# Shaping a minibinder against 6,7-dimethyl-8-ribityllumazine synthase

The target was 6,7-dimethyl-8-ribityllumazine synthase from an Acidobacteriota bacterium.

Target sequence: MFPARLHAGPHNARRQTARPPRQHRSGHPGQIRRKADEELSLRNAQSKAPGPALARIDVSRFRIGIIRGEYNPKITMSLEKKCVETLLASGIPKKNIRNFAVPGCFEIPILAQRLATQKKYDALIALGAVIKGDTYHFELVVNECARGIMDVSLRHDIPVIFEVLATYNERDAARRAGNNKFNKGIEAAQTALCLLAALSNARG

Starting binder sequence: DSDEVETFLEALAINLELIAESGPTPKEFERFFRNTLYNFLELFEDADDEDAEEALEDFLYLFSAMSERLRRRRRRRR

Predicted structure:
Amino acid sequence: MFPARLHAGPHNARRQTARPPRQHRSGHPGQIRRKADEELSLRNAQSKAPGPALARIDVSRFRIGIIRGEYNPKITMSLEKKCVETLLASGIPKKNIRNFAVPGCFEIPILAQRLATQKKYDALIALGAVIKGDTYHFELVVNECARGIMDVSLRHDIPVIFEVLATYNERDAARRAGNNKFNKGIEAAQTALCLLAALSNARG
Amino acid sequence: DSDEVETFLEALAINLELIAESGPTPKEFERFFRNTLYNFLELFEDADDEDAEEALEDFLYLFSAMSERLRRRRRRRR
Repeated sequence: MFPARLHAGPHNARRQTARPPRQHRSGHPGQIRRKADEELSLRNAQSKAPGPALARIDVSRFRIGIIRGEYNPKITMSLEKKCVETLLASGIPKKNIRNFAVPGCFEIPILAQRLATQKKYDALIALGAVIKGDTYHFELVVNECARGIMDVSLRHDIPVIFEVLATYNERDAARRAGNNKFNKGIEAAQTALCLLAALSNARG
Repeated sequence: DSDEVETFLEALAINLELIAESGPTPKEFERFFRNTLYNFLELFEDADDEDAEEALEDFLYLFSAMSERLRRRRRRRR
């Protein structure tokens, strides 16, 4: 392991601050206020295939544990924020969501196992970001995290959603963790609820 | 704070589309409304009354629009 690569912090922070976000269509003249509601609804309808029947299951009883790797915290905190917001907007009470942090993705499986053993959660959501060049063994970290999470999920019969961004550069990770509908934290929350609905049906 | 409200409403719009596709009964839809309303109201625990009322109107508009859409679907299926 080369420690200098582990601090691959913002050596080139000027790149991130010198390029402000492009103005998309938010400033387009005309009927912006009225069109915002219509455009949001249309955009959301086009971005998702039909999901599970969330209304048929009372999700307010589900208890969700979220485990966030702290490495790349700007990215993983954004994933967590969107994940929690999506769960709340699905009807999961705030008191039923517990957040946990571990240093990095390699440490997620052991905490997931500890939480699964407690039998206090109906699903766990693992959030992380591993960028090639942040660690010497990028693939090892990602693969063992995924393997460990799968082992915990099967051994304890509990859904453990794997949303660990594994990208070749920081920009690709940031793109998937922006303050927008493409944030993978949204997908993580939706996947958790979809799977809980499917498992509830299978138990019947 | 207002960012949290906008974010919640955006996530709610997405989830409402998913719910609508499932064809919920009125009772199932009402349950979703109550569960999400409770969470939405917690966003305003410290908020100004006027800001809270405006945000609640936006919340109720989303549900009203979807409720009307679901009623039209039930009449069409009869």

All complexes were modeled and all binding outcomes predicted from those models, rather than measured.

## The first helix and its neighbors on the second

The first mutant, I19->F, ranked worse than the starting design, which remained the current lead. On the binder's first helix, I19 had rested against target L54 and A55, a natural nonpolar pairing. With phenylalanine there, the binder could not be placed reliably on the target. The ring was probably too bulky for this patch, despite being hydrophobic as well.

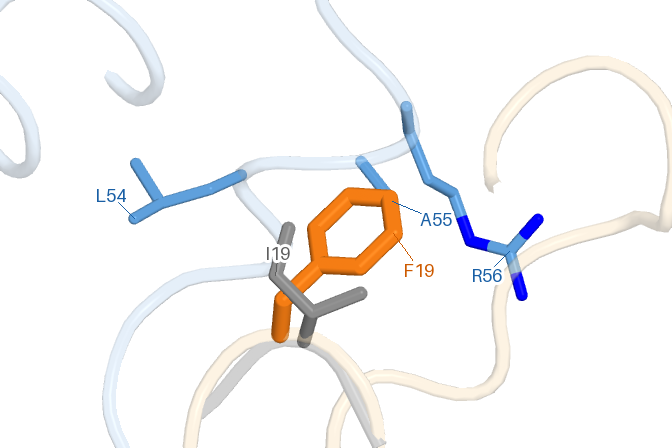
I19->F overlaid on the earlier pose, with the old side chain in gray, the new one in orange and target L54, A55 and R56 in blue. Here and below, any dashes link polar atoms that lie close in one sampled model; the discussion ignores those that don't recur across predictions.

S2->V was predicted to be neutral and was not kept. Neither serine nor valine made a lasting contact with the target from this spot at the start of the first helix. The binder shifted and its D3 lost a salt bridge to target K81, which suggested that this ion pair was dispensable.

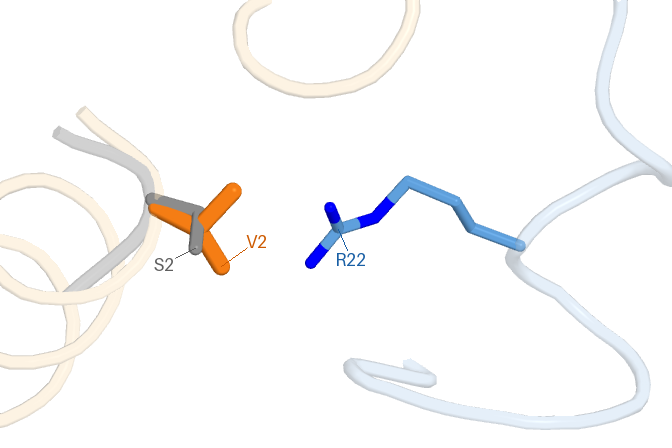
S2->V in the mutant's pose, with target R22.

The mutant R31->H scored far below the current lead. From the second helix, R31 had hydrogen-bonded to the backbone of target A55 and lain against target D58. Histidine is shorter and mostly uncharged, so it may have been unable to reach that backbone or complement the nearby acid. No dependable binding arrangement emerged.

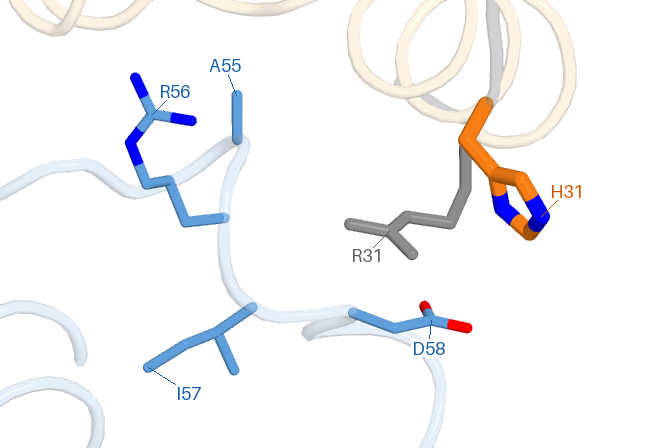
R31->H overlaid on the earlier pose, with target A55, R56, I57 and D58.

Together, T7->D, F8->D and S22->P were predicted to weaken binding greatly. Along the first helix, T7 had touched target K82 and E85, F8 had covered target L88 and A89, and S22 had met target A53 while bonding through its backbone to target R56. The mutant's placement was uncertain. A charge on the nonpolar patch, repulsion from target E85 and distortion of the helix by proline were all plausible causes, but they could not be separated.

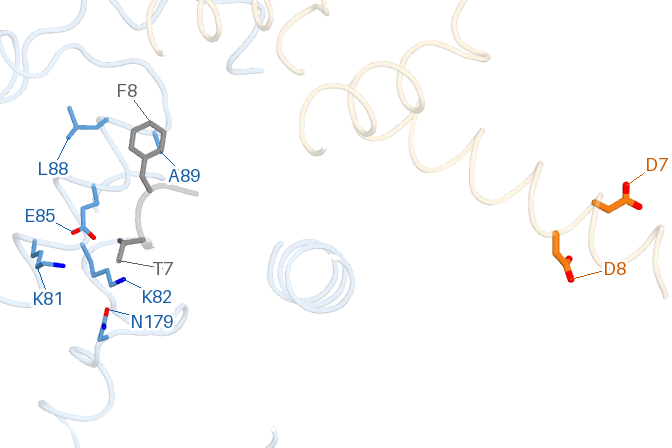
T7->D and F8->D overlaid on the earlier pose, with target K82, E85, L88 and A89.

L18->F ranked about level with the current lead and was set aside. On the first helix, leucine had only grazed target G51, P52 and Q190, whereas the ring settled against all three and target R43. As the binder moved, its T36 and L62 gained contacts with target S90 and I32, respectively. These gains may have been offset by losses, since binder D3 parted from target K81, T7 from target K82, and N39 no longer packed against target L88.

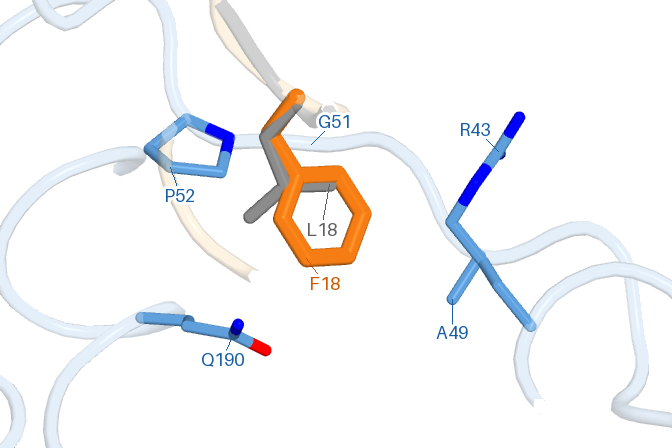
L18->F in the mutant's pose, with target R43, G51, P52 and Q190.

## Around the target's L88 to I92 segment

F32->R was predicted to be strongly deleterious. The aromatic ring on the second helix had lain against target S90, at the end of a target helix, and with arginine the model found no convincing complex. A flexible, charged side chain is costly to shield from water, which probably made it a poor substitute here.

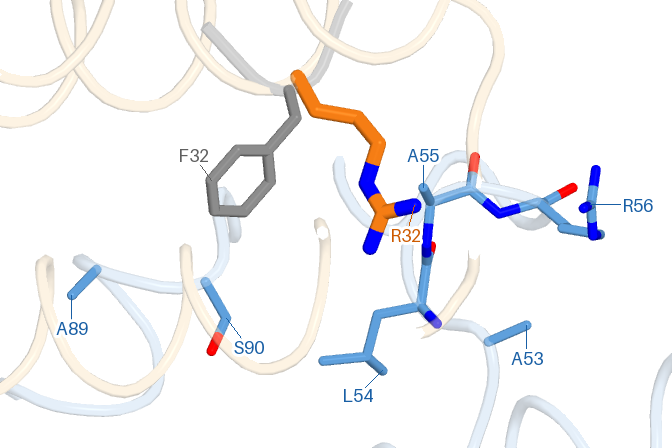
F32->R overlaid on the earlier pose, with target L54, A55, A89 and S90.

The combination of L18->R, P24->F and T36->D ranked far worse. Each original residue had made only glancing contact: L18 around target P52 and Q190, the loop residue P24 with target A55 and R56, and T36 on the second helix with target L88 through G91. The mutant had no well-defined position, and these light contacts did not explain why. One possibility was that aspartate sat poorly against that uncharged target segment.

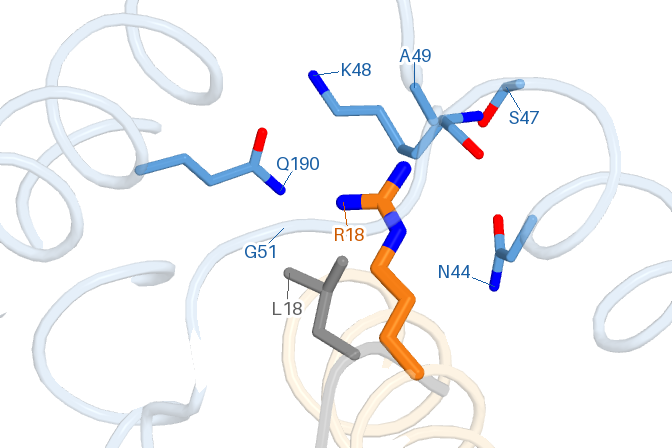
L18->R overlaid on the earlier pose, with target N44, S47, G51 and Q190.

A mutant carrying E10->D, R31->L and F32->H scored far below the current lead. E10 on the first helix had no consistent partner, but R31 had bonded to the backbone of target A55 and F32 had covered target S90. Leucine's side chain cannot donate a hydrogen bond, and histidine is smaller and more polar than phenylalanine. Either could have contributed to the lack of a reliable complex, though neither was tested alone.

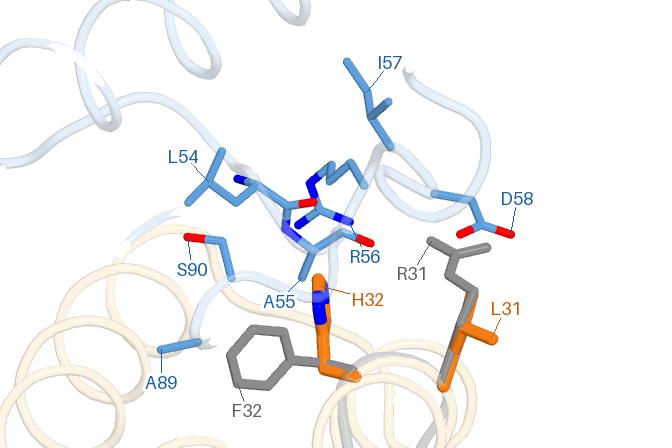
R31->L and F32->H overlaid on the earlier pose, with target A55, D58 and S90.

A11->Y, N35->E and N39->I were jointly predicted to weaken binding sharply. A11 on the first helix had brushed target E85, T86 and A89. On the second helix, N35 had hydrogen-bonded to target D58 and touched target G91, while N39 had bonded to the backbone of target L88 and I92. The mutant could not be docked with confidence. Tyrosine may have crowded the interface, glutamate may have repelled target D58, and isoleucine had no amide to offer.

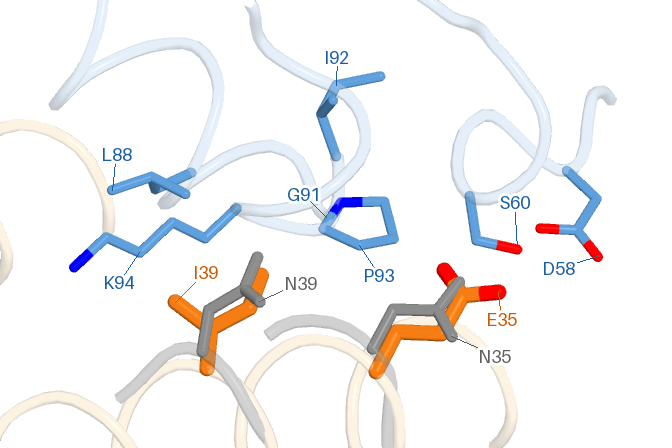
N39->I and N35->E overlaid on the earlier pose, with target D58, L88, G91 and I92.

With I14->P, R31->K and T36->L, the binder ranked far worse. I14 had lightly touched target Q190, T36 had skimmed target L88 through G91, and R31 had engaged target A55 and D58. No trustworthy pose remained. Proline in the middle of the first helix could have disrupted the fold, so this mutant did not reveal whether lysine could stand in for R31.

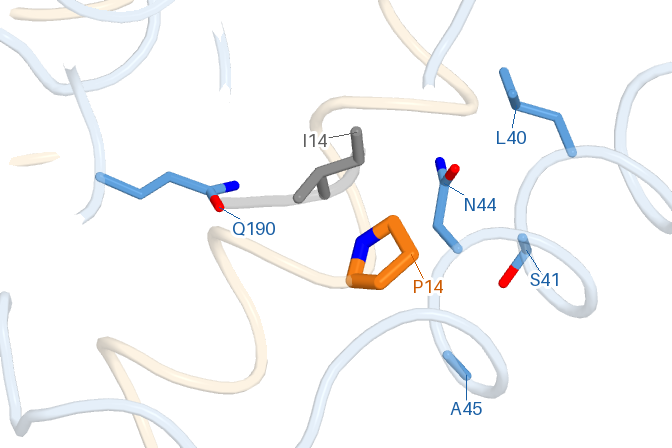
I14->P overlaid on the earlier pose, with target L40, N44 and Q190.

The single mutation N15->I was predicted to be deleterious. From the first helix, asparagine had hydrogen-bonded to target S90 and the backbone of target A89. Isoleucine merely brushed those residues and target Q190, and in the shifted complex binder E28 lost its packing against target A55. The site appeared to favor a side chain able to satisfy the polar groups at the end of the target helix.

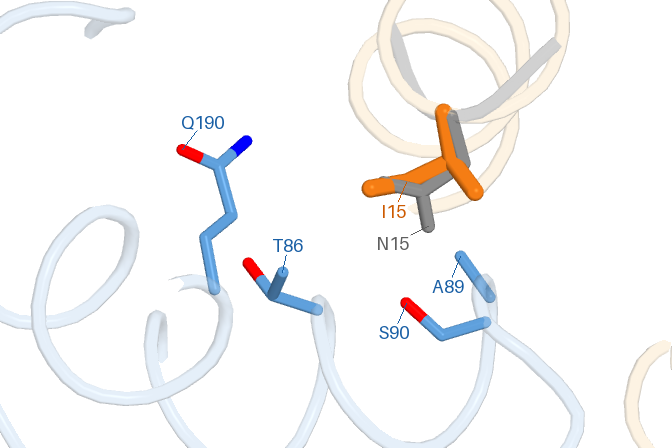
N15->I in the mutant's pose, with target T86, A89, S90 and Q190.

N39->M scored far below the current lead. The asparagine had nestled against target L88 and bonded to the backbone of both L88 and I92. Methionine is longer and cannot donate such bonds, and the mutant found no assured position. Because this mutation came alone, it pointed to the short amide as an important anchor.

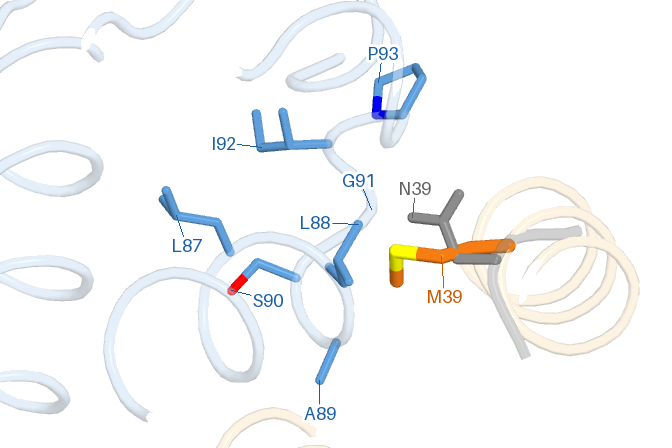
N39->M overlaid on the earlier pose, with target L88, G91 and I92.

F32->M was predicted to weaken binding. Unlike the ring, methionine kept no steady contact with target S90 or any other target residue. The binder shifted, its N15 lost the bond to the backbone of target A89, and its E28 came off target A55. The penalty was milder than with arginine, suggesting that nonpolar character helped but that the ring's size and rigidity also mattered.

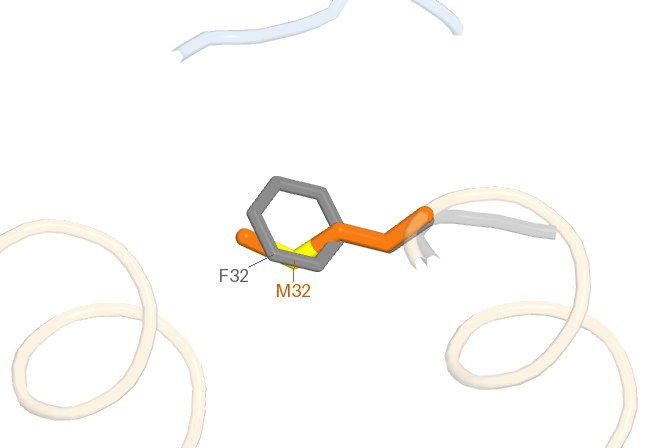
F32->M in the mutant's pose, with no target residue near enough to be drawn.

## Along the length of the first helix

The mutant combining F8->N, E10->F and E17->Y ranked far worse. Of these first-helix residues, only F8 had held a steady contact, against target L88 and A89, and the new sequence gave no credible pose. Replacing that hydrophobic cover with a small polar amide was the simplest explanation, although exchanging two acids for aromatic rings could also have contributed.

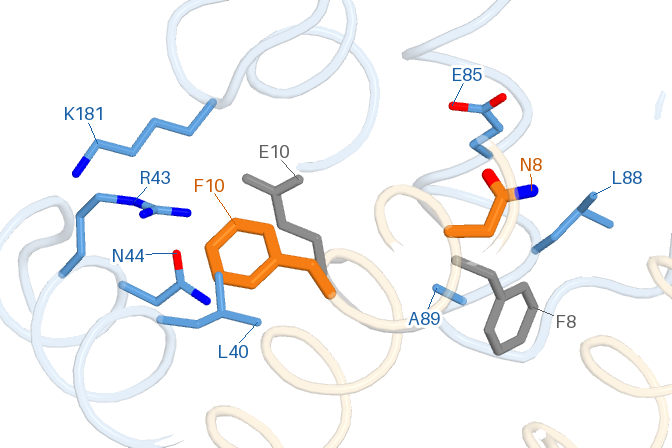
E10->F and F8->N overlaid on the earlier pose, with target L40, R43, L88 and A89.

E21->W, S22->L and T36->Q were predicted to be strongly deleterious as a set. At the end of the first helix, E21 had grazed target P50 and S22 had met target A53 and R56, while T36 had lain near target A89 and S90. All three replacements were larger, so crowding may have been why the binder's position became uncertain. No single mutation could be blamed.

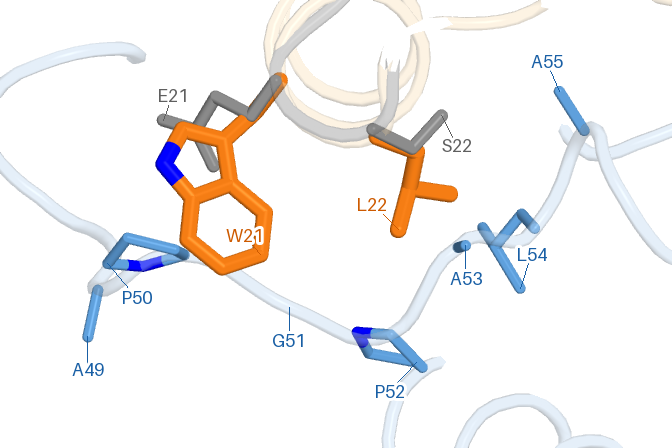
S22->L and E21->W overlaid on the earlier pose, with target P50, P52 and A53.

T7->G scored far above the current lead and took its place. Threonine had pressed against target K82 and E85, whereas glycine only skimmed E85. The binder resettled, bringing its A11 against target E85 and giving its R31 an additional hydrogen bond to the backbone of target R56, although its N39 lost packing against target L88. Glycine usually destabilizes a helix, so the benefit probably came from removing a side chain that had obstructed a better fit.

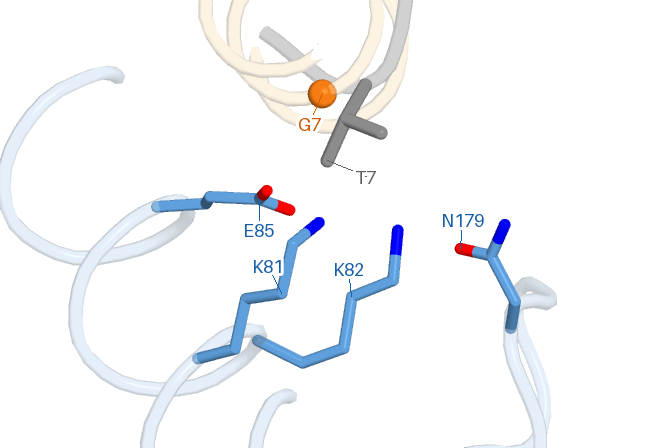
T7->G with target K81, K82, E85 and N179.

## The binder's loops and the target's L54 and S90 patches

Added to the G7 design, E21->R, G23->N and A47->L were predicted to strengthen binding, and this mutant became the current lead. E21 had lacked a steady partner in that design, while arginine lightly touched target N44, Q46, S47 and A49. In the binder's loops, N23 gave up glycine's faint contact with target R56, and L47 newly grazed target R5. The pose shifted, and binder N39 regained its packing against target L88. Arginine's reach may have suited that polar stretch, but the new contacts were too slight to credit any one mutation.

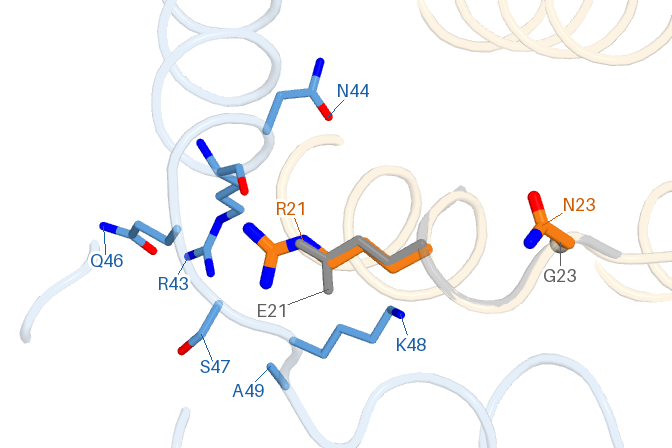
E21->R and G23->N in the mutant's pose, with target N44, Q46, S47 and A49.

N15->S, I19->L and D58->E were together predicted to be neutral and were not carried forward. Serine kept the hydrogen bond to target S90 but lost asparagine's bonds to the backbone of target T86 and A89 and its contact with target L54. Leucine retained target A55 but not L54, and binder position 58, on the third helix, had no steady partner in either form. As the pose shifted, a bond to target R56 was gained by the backbone of binder N23 and lost by binder R31. Keeping position 15 polar and position 19 aliphatic may have made these changes more tolerable than N15->I and I19->F, though the background also differed.

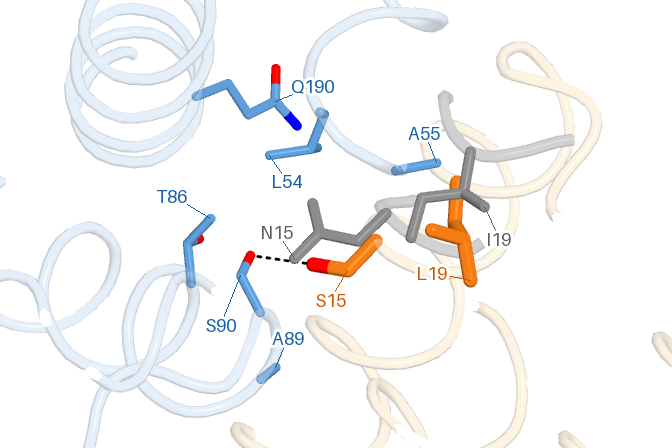
N15->S and I19->L with target L54, A55, T86, A89 and S90.

## The interface as a whole

The best design carried T7->G, E21->R, G23->N and A47->L. It ranked far better than the starting design, and its interface was modeled with confidence.

Final binder sequence: DSDEVEGFLEALAINLELIARSNPTPKEFERFFRNTLYNFLELFEDLDDEDAEEALEDFLYLFSAMSERLRRRRRRRR

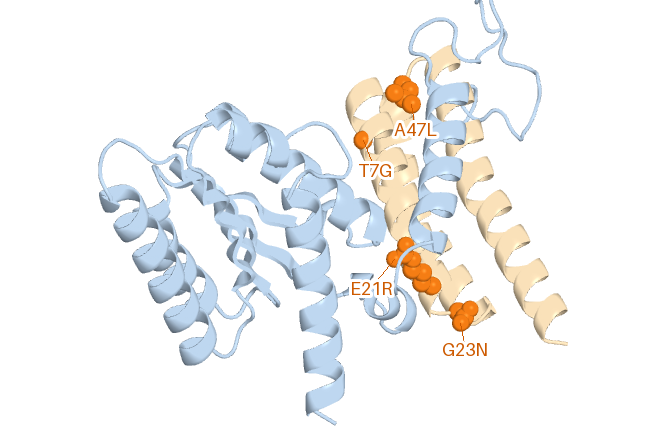
The final complex, with the target in pale blue, the binder in pale orange and the side chains that differ from the start as orange spheres.

The predictions favored a binder whose first two helices offered hydrogen bonds to the target's backbone. Binder R31 did this at target A55 and R56, N39 at target L88 and I92, and N15 at target T86 and A89, while also bonding to target S90. A single replacement at each of these positions ranked worse or far worse, although serine at 15 was tolerated in combination. Binder N35 added a bond to target D58 but was never changed alone.

Among the nonpolar contacts, the models preferred phenylalanine at binder position 32 against target S90 and an aliphatic side chain at 19 beside target L54 and A55. Binder F8 covered target L88 and A89, though the evidence for keeping it came only from combined mutations. Position 18 accepted leucine or phenylalanine, and the largest predicted gain came from glycine at 7, opposite target E85. The final model also had salt bridges from binder E10 to target K35 and K82 and from binder E50 to target R25, whose value was untested.

The predictions argued against nonpolar replacements for binder N15 and N39, histidine at 31, a charged or flexible side chain at 32 and phenylalanine at 19. More tentatively, they disfavored prolines in the first helix and new acids facing target D58 or E85 through G91. Overall, they favored preserving the polar anchors and leaving the first helix room to settle against the target.